The starting design is a 78-residue minibinder built largely from β-strands, with a helix near its C-terminus. Its target is an AbrB/MazE/SpoVT family DNA-binding domain-containing protein from Thermoprotei, and at the outset it has no well-defined place on that protein's surface. All structures and effects described here are computed rather than measured, so real binding may differ.

Target sequence: MASGVKPRRGSRGLPIETLPYKVRIYSNNQVLVPARLVRKLGIQNLRYAVVRIRIQDSVYTLHVKLLRTKYTDSRQFTIPKEIREKHGLSTNSEVEILDIGPPESPSQQATGSGAPG

Starting binder sequence: MDYEVIEDDEFVAVAFKLGEYFVYIYIYYNGNLSVAAQYDTEDIYEYVYIPEGKYTPEIRKYIGKALKEYKKRLKKRQ

Predicted complex (target, then binder):
Amino acid sequence: MASGVKPRRGSRGLPIETLPYKVRIYSNNQVLVPARLVRKLGIQNLRYAVVRIRIQDSVYTLHVKLLRTKYTDSRQFTIPKEIREKHGLSTNSEVEILDIGPPESPSQQATGSGAPG
Amino acid sequence: MDYEVIEDDEFVAVAFKLGEYFVYIYIYYNGNLSVAAQYDTEDIYEYVYIPEGKYTPEIRKYIGKALKEYKKRLKKRQ
């Protein structure tokens, strides 16, 4: 195992309020959904979400659990291992969040096995 | 030991690895502080919050680092 926890200073404190946005992966394989964006999208009540994400030249539709902070509306979610391995993602790799929304209703579930290119 | 700084419009946090956990120290601009831990596995998606009575010396050391990072950002917001 590499012993290198890379020192990193925080990102700039510019607010992110719109989609799409770019974000770097933290060392715990999670990405931040900023509090202002969560409020703008009105998704404060979601425990789970469907996220469209661009990684390099690929777009994926992910079903993720949104982890919460105690005192703000920011959220985090984990990039799945198979996607991280497929693209060689590591700490500070950049991904682009294209869309975040509620999970589909079971009665209106679309077949998502073939993601559009 | 290194740490990452996580910035949001409502908090500054530092994150670091401690044993089997990733630990987050959040300093919120509304004046609150919280310490959360996440088990270091790709299959676990939950935080466990650490109450103040269970802060270890290492956690207290990183609270100090988080406060420094917080103060830097607080100045920029004035």

Each trial makes mutations in the baseline, the best binder so far, and is judged against it.

## Trial 1: V5T/N32Q/Y45F

The mutations alter binder Val5 in the first strand, Asn32 in the fourth and Tyr45 in a loop, none of which has reliable contacts. The variant's predicted grip on the target is no tighter or looser than before. It still finds no settled position, and the starting design remains the baseline.

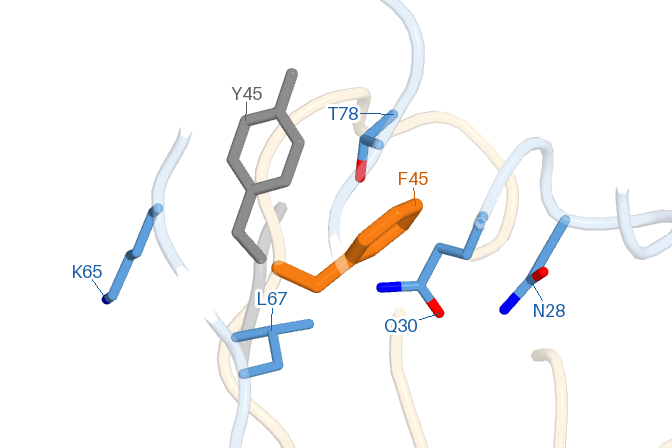
Y45F near target Lys65, Leu67 and Thr78, with the old side chain gray, the new one orange and target residues blue. Throughout, dashed lines are the polar contacts of just the one model drawn; the text follows the consensus of the predictions, so the two can differ.

## Trial 2: S34L/Y45P

Binder Ser34, in the fourth strand, becomes a hydrophobic leucine, and Tyr45 becomes a backbone-restricting proline. Neither has an established partner. The computed outcome is a binder likely on par with the baseline. Its placement stays uncertain, leaving no contacts to interpret, and the mutations are dropped.

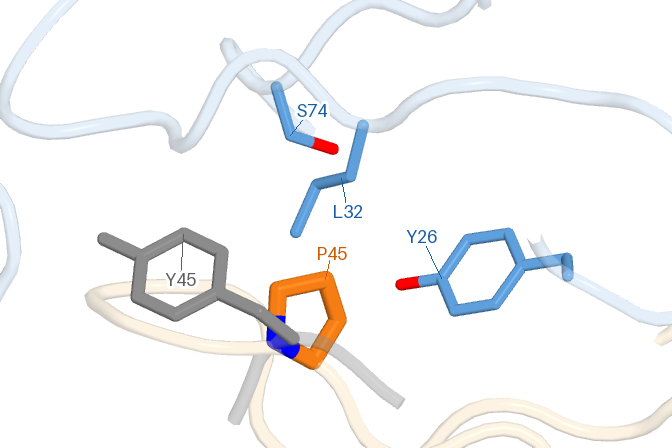
Y45P with target Tyr26, Leu32 and Ser74, the old binder superimposed on the new pose.

## Trial 3: A15L/Y24F

Binder Ala15, in the second strand, grows to leucine, while Tyr24, in the third, loses its hydroxyl. Neither has defined contacts beforehand. The variant is predicted to bind the target far better, and it becomes the baseline.

The binder now has a definite seat. Its Leu15 rests against target Tyr26, and its Phe24 grazes target Asn28 and Gln76. A more hydrophobic sheet face plausibly suits the target's aromatic ring, although the two mutations cannot be credited separately.

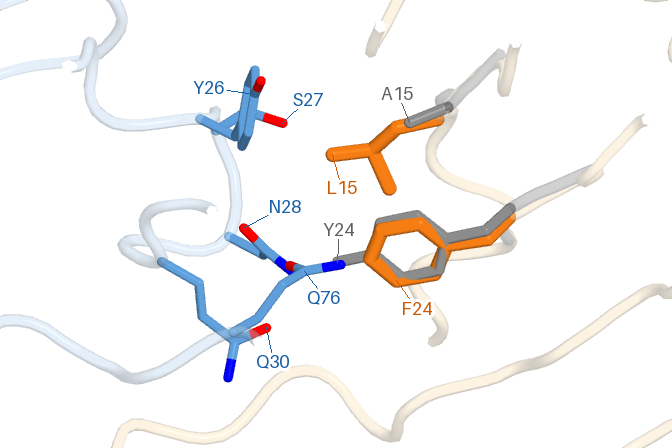
A15L and Y24F beside target Tyr26, Asn28 and Gln76.

## Trial 4: E4Y/D8F/F24L

In the binder's first strand, Glu4 hydrogen-bonds to the side chain and backbone of target Ser27, and Asp8 to the backbone of target Ala35. Both become aromatic, and the lightly engaged Phe24 becomes leucine. The modelled grip is far looser than before, so the baseline stands. The binder no longer docks consistently, perhaps because the rings cannot replace the carboxylates' hydrogen bonds, though F24L may contribute.

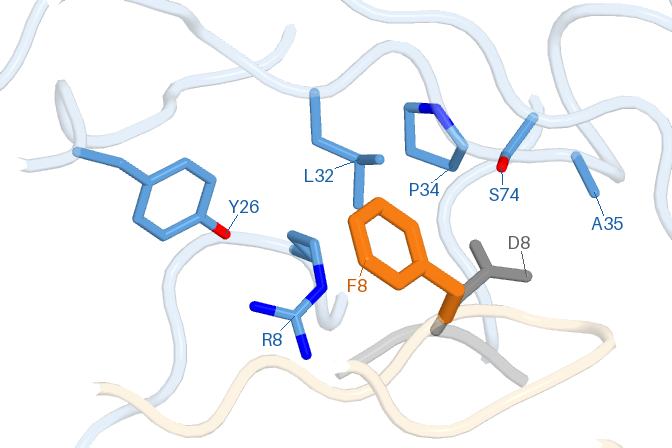
D8F near target Pro34 and Ala35, with the variant overlaid on the baseline pose.

## Trial 5: E46D/Y47F

These conservative loop mutations affect binder Glu46, which forms a salt bridge with target Lys65, and Tyr47, which lies against target Arg68 and hydrogen-bonds to target Gln76. Predicted binding is about level with the baseline, and neither is kept.

Asp46 preserves the salt bridge. Phe47 gives up the hydrogen bond but contacts target Leu67 and Arg68, while binder Ser34 meets target Lys70. The added packing may offset the lost bond.

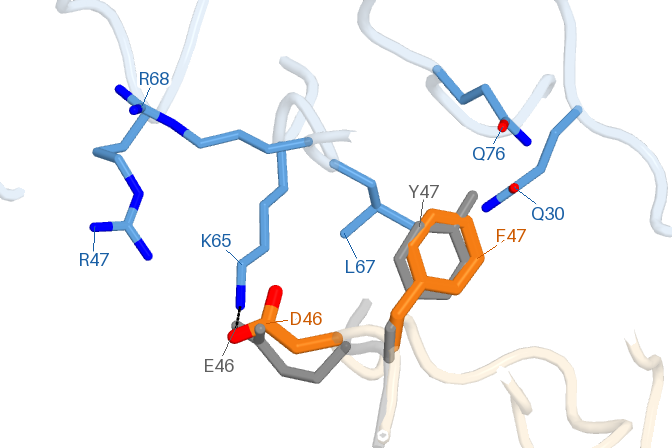
E46D and Y47F with target Lys65, Leu67, Arg68 and Gln76.

## Trial 6: L15M/F24W/E46Y

This trial replaces binder Leu15, which sits on target Tyr26; Phe24, which brushes target Asn28 and Gln76; and Glu46, the partner of target Lys65. The variant is expected to bind worse and is set aside.

Met15 lies against target Ser27 and Asn28, while Trp24 takes over target Tyr26 and also contacts Gln76. Tyr46 only skims target Lys65 and Leu67. The lost salt bridge or the rearranged packing could be responsible, despite a new contact between binder Asp8 and target Leu32.

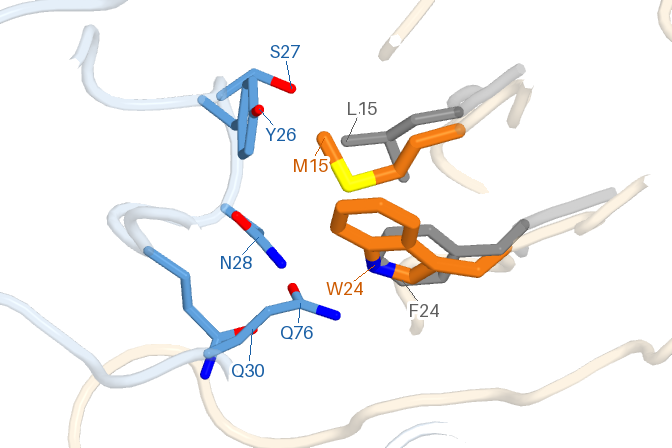
L15M and F24W among target Tyr26, Ser27, Asn28 and Gln76.

## Trial 7: I6R/I44R

Two binder isoleucines become arginine: Ile6, in the first strand against target Tyr26, and Ile44, whose loop backbone hydrogen-bonds to target Gln30 and Thr78. The computed grip is much looser, and the baseline is unchanged. No dependable binding position remains. Long, positively charged side chains may be hard to accommodate on a site already rich in lysine and arginine.

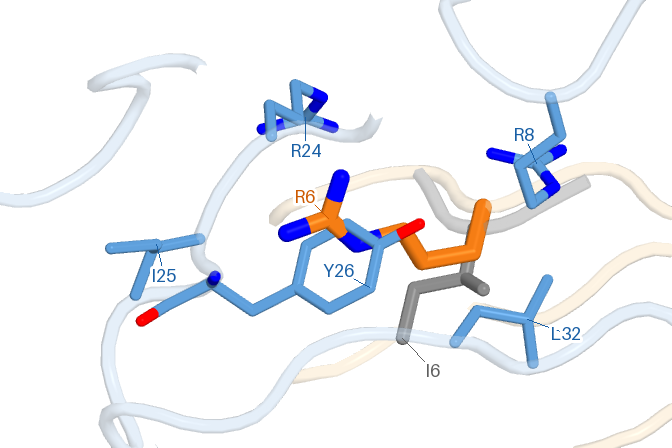
I6R near target Arg24, Tyr26 and Leu32, with the variant placed on the baseline pose.

## Trial 8: F11W/F22R/Y45W

On the binder's sheet, Phe11 contacts target Thr72 and Ser74, and Phe22 covers target Ser27 and Asn28. Its loop residue Tyr45 leans on target Lys65. With all three mutated, the prediction is a binder likely looser than the baseline, which is retained.

Trp11 adds hydrogen bonds to both existing partners and reaches target Leu32, and Arg22 bonds to the backbone of target Ser27. However, the binder shifts, its Glu10 leaves target Ala35, and Trp45 hardly reaches target Leu67. Extra hydrogen bonds apparently fail to compensate for disturbed packing.

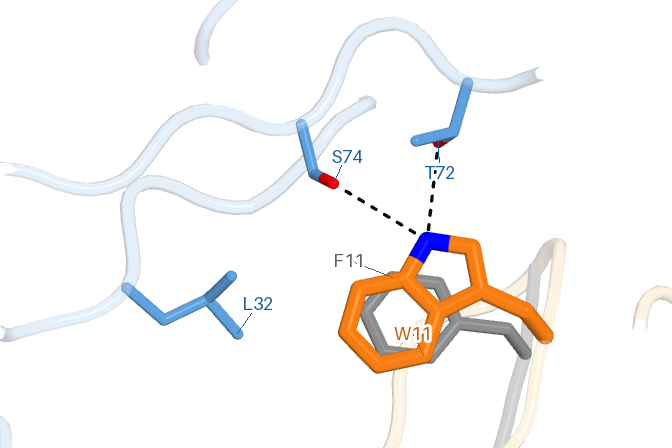
F11W beside target Leu32, Thr72 and Ser74.

## Trial 9: D8Y/E42Q/I44H

Before mutation, binder Asp8 bonds to the backbone of target Ala35, loop residue Glu42 lies against target Lys81, and the Ile44 backbone bonds to target Gln30 and Thr78. The variant is predicted to bind far worse and is discarded. Its position becomes uncertain, so contacts cannot identify a cause. Positions 8 and 44 have each now featured in two large losses, always alongside other mutations.

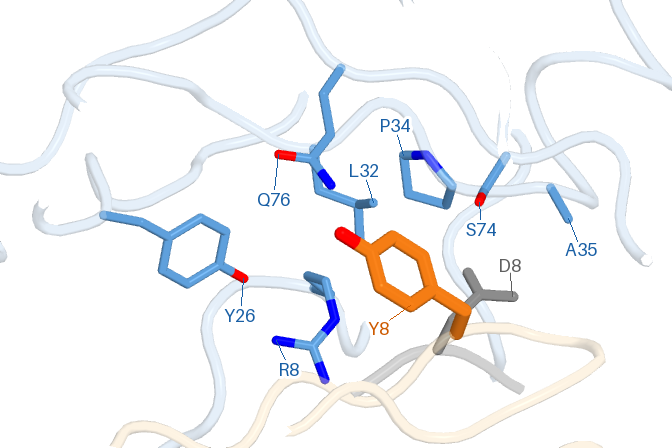
D8Y near target Leu32, Pro34 and Ala35, with the variant superimposed on the baseline pose.

## Trial 10: I6V/F24R

Binder Ile6, on target Tyr26, is shortened to valine, and Phe24, at the edge of target Asn28 and Gln76, becomes arginine. The expected grip is looser than before, so neither mutation stays.

The binder moves: Val6 now meets target Leu67, Arg24 makes only glancing contact with target Thr69 and Gln76, and binder Tyr47 leaves target Arg68. Less hydrophobic bulk and an added charge may make the sheet a poorer match for its former seat.

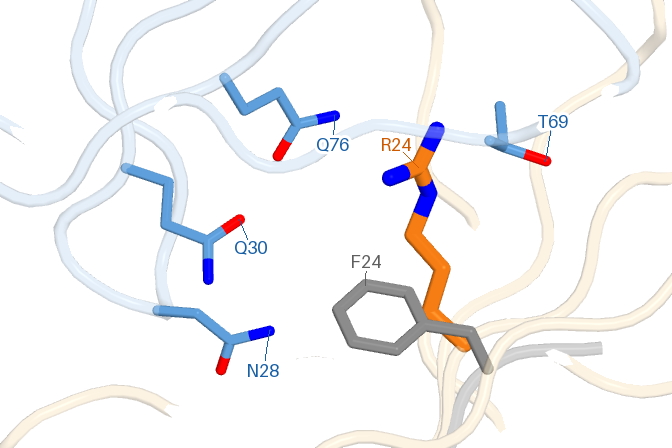
F24R with target Asn28, Thr69 and Gln76.

## Trial 11: I6R/E42S

Arginine again replaces binder Ile6 on target Tyr26, this time with serine replacing Glu42 beside target Lys81. The modelled result is weaker binding than the baseline, which carries on.

Arg6 still lies on target Tyr26 and hydrogen-bonds to target Asn28, but Ser42 has no lasting partner. Binder Tyr47 trades packing on target Arg68 for a hydrogen bond to target Gln30. Lost loop packing may explain the decline. Since this variant still docks, I44R probably contributes to the larger loss in trial 7.

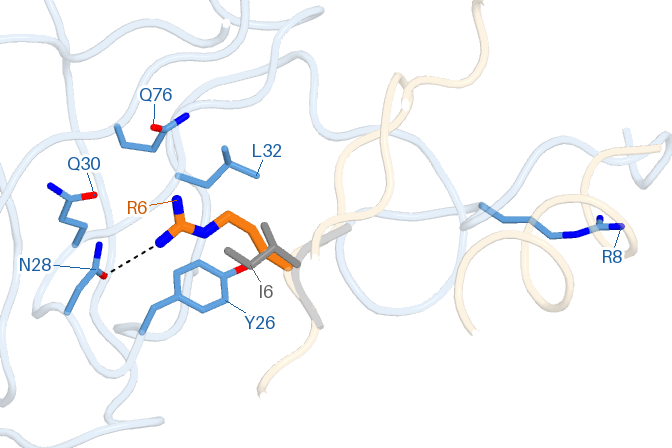
I6R among target Tyr26, Asn28 and Leu32.

## Trial 12: E7Y/Y28I

Binder Glu7, in the first strand, lightly touches target Lys6, Arg8 and Leu32, while Tyr28, in the third, rests on target Tyr71 and Thr72. The variant is computed to bind worse and is not adopted.

It docks differently, with Tyr7 making no consistent contact and Ile28 just reaching target Ser27. This suggests that a ring at binder position 28 helps set the orientation, though E7Y could also matter.

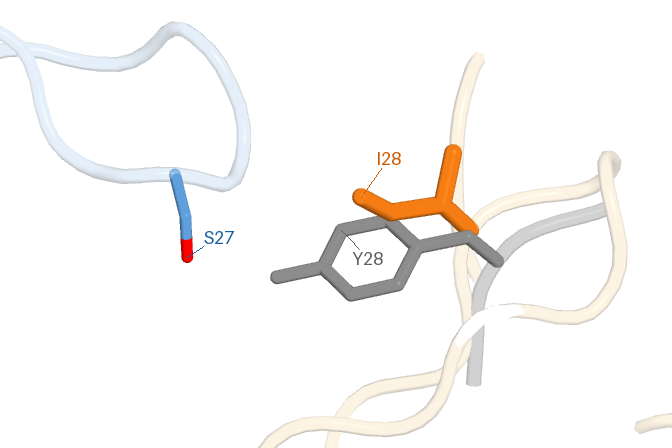
Y28I near target Ser27, with the old binder overlaid on the new pose.

## Trial 13: E4D/Y28F/Y45H

Binder Glu4, bonded to target Ser27, is shortened by one carbon. Tyr28, on target Tyr71 and Thr72, loses its hydroxyl, and Tyr45, on target Lys65, becomes histidine. The predicted grip is tighter than before, and all three mutations enter the baseline.

Asp4 keeps the hydrogen bonds and adds packing against target Tyr26. Phe28 retains its partners, while His45 only brushes target Leu67. Elsewhere, binder Asp9 gains a salt bridge to target Arg39 and Leu15 reaches target Asn28, although binder Lys76 approaches the like-charged target Arg12. The shorter acid may let the sheet settle closer, but no mutation is tested alone.

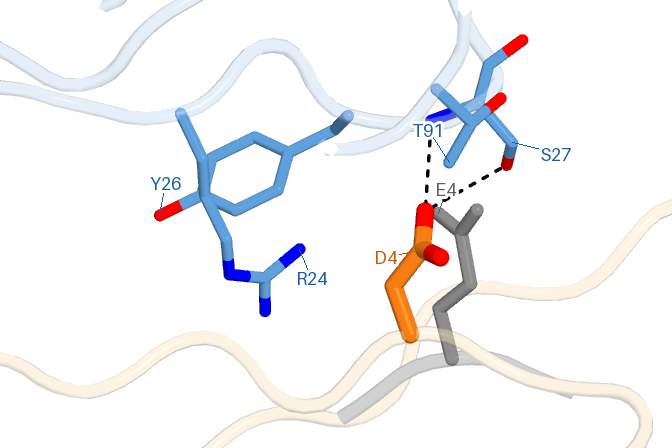
E4D beside target Arg24, Tyr26 and Ser27.

## Trial 14: F11Y/S34L/E42D

Binder Phe11, against target Thr72 and Ser74, gains a hydroxyl. Ser34, which scarcely reaches target Tyr71, becomes leucine, and Glu42, salt-bridged to target Lys81, becomes aspartate. The computed outcome is a binder likely tighter than the baseline, which it replaces.

Tyr11 keeps its packing and hydrogen-bonds to target Ser74. Leu34 lies against target Lys70 and Tyr71, and Asp42 pairs with target Arg84. Binder Ile44 also meets target Leu67, and Lys76 is no longer near target Arg12. Any of these could help. S34L brought no evident gain alongside Y45P, so its value may depend on an already seated binder.

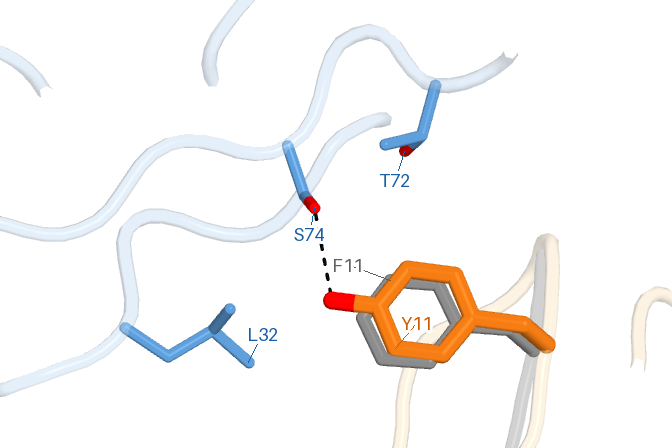
F11Y with target Leu32, Thr72 and Ser74.

## Trial 15: E46D/Y47F

This pair returns in a new setting, where binder Glu46 only grazes target Lys65 and Leu67, and Tyr47 lies on target Leu67 and Arg68. The variant is predicted to bind about as well, leaving the baseline in place.

Asp46 forms a salt bridge with target Lys65, and Phe47 extends its packing to target Thr69. Binder Gln38 switches its hydrogen bond from target Asn28 to Gln30, among other adjustments. The added contacts do not explain the unchanged result.

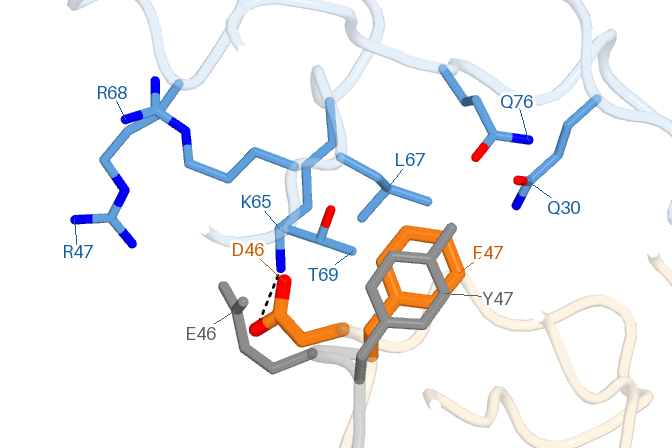
E46D and Y47F near target Lys65, Leu67, Arg68 and Thr69.

## Trial 16: N32K/Y47F/R73E

Binder Tyr47, on target Leu67 and Arg68, changes together with Asn32 and the helix residue Arg73, neither of which steadily contacts the target. The modelled grip is far looser, and the variant is dropped.

The binder shifts, taking Phe47 to target Tyr26 and Asn28 and Lys32 to the edge of target Ser27. Binder Ile6 loses target Leu32, and Asp8 and Glu10 lose contacts with target Ala35. Because Y47F is tolerated twice with E46D, the charge changes are the likelier cause, though the mechanism is unclear.

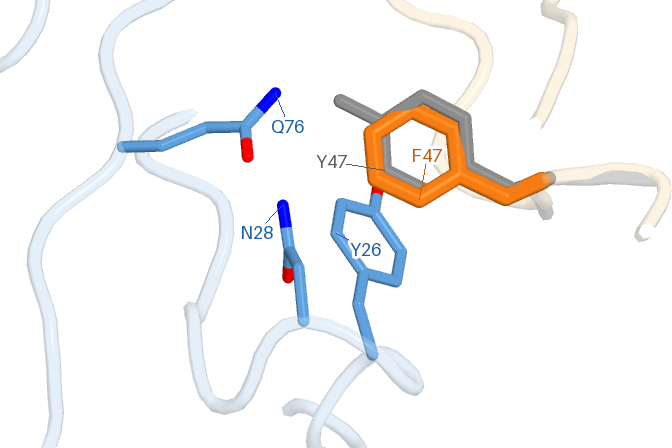
Y47F with target Tyr26, Asn28 and Gln76, the old binder placed on the new pose.

## Trial 17: E20G/A36E/Y47F

Binder Glu20, in a loop, and Ala36, in the fourth strand, have no regular target partners; Tyr47 contacts target Leu67 and Arg68. The variant is expected to bind far worse, so the baseline holds. It has no clear docking position. Glycine might loosen the loop, or glutamate might put an unfavorable charge on the sheet, but no contacts confirm either idea.

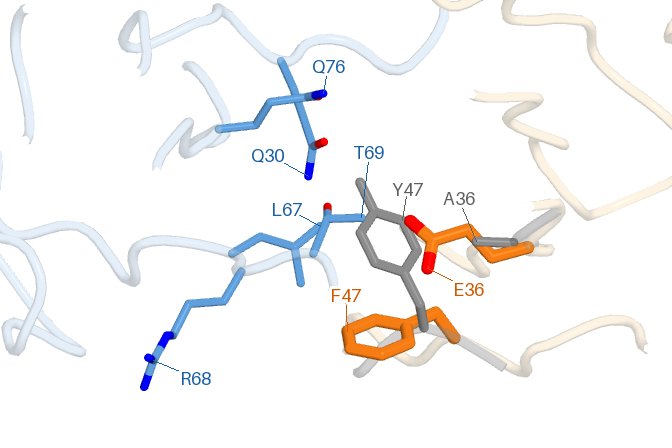
A36E and Y47F near target Leu67, Arg68 and Gln76, with the variant overlaid on the baseline pose.

## What the predictions favor

The best design comes from trial 14 and carries E4D/F11Y/A15L/Y24F/Y28F/S34L/E42D/Y45H. It has a confidently modelled interface and is predicted to bind far better than the start.

Final binder sequence: MDYDVIEDDEYVAVLFKLGEYFVFIYIFYNGNLLVAAQYDTDDIHEYVYIPEGKYTPEIRKYIGKALKEYKKRLKKRQ

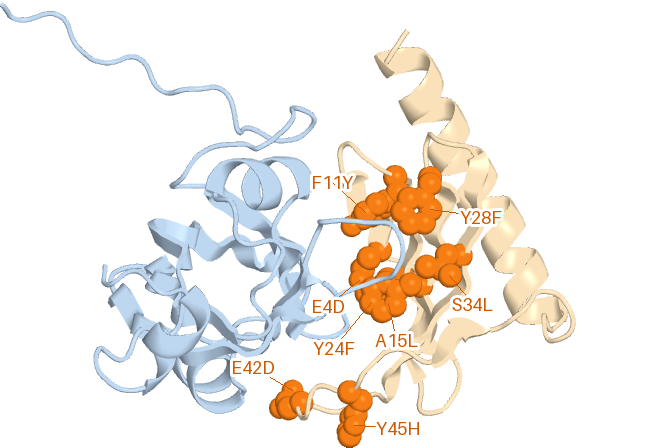
The final complex, with the target pale blue, the binder pale orange and side chains that differ from the start as orange spheres.

The predictions favor a hydrophobic sheet face, with binder Ile6 and Leu15 on target Tyr26, Phe22 on target Ser27 and Asn28, and Phe24 on target Gln76. The target loop from Lys70 to Ser74 suits a ring at binder position 28, leucine at 34 and a hydrogen-bonding tyrosine at 11. Binder Ile44 and an aromatic residue at 47 cover target Leu67.

Around this core, they favor acidic binder side chains: Asp4 for target Ser27, Asp8 for the backbone of target Ala35, Asp9 and Glu10 for target Arg39, and Asp42 for target Arg84. Either acid serves at position 46.

Since mutations always come in groups, the warnings are tentative. Predicted binding falls in variants with arginine at binder positions 6, 22, 24 or 44, rings in place of the acids at 4, 8 or 46, or no ring at 28. Charge changes at 32, 36 and 73 also call for caution, even though those positions make no steady contact with the target.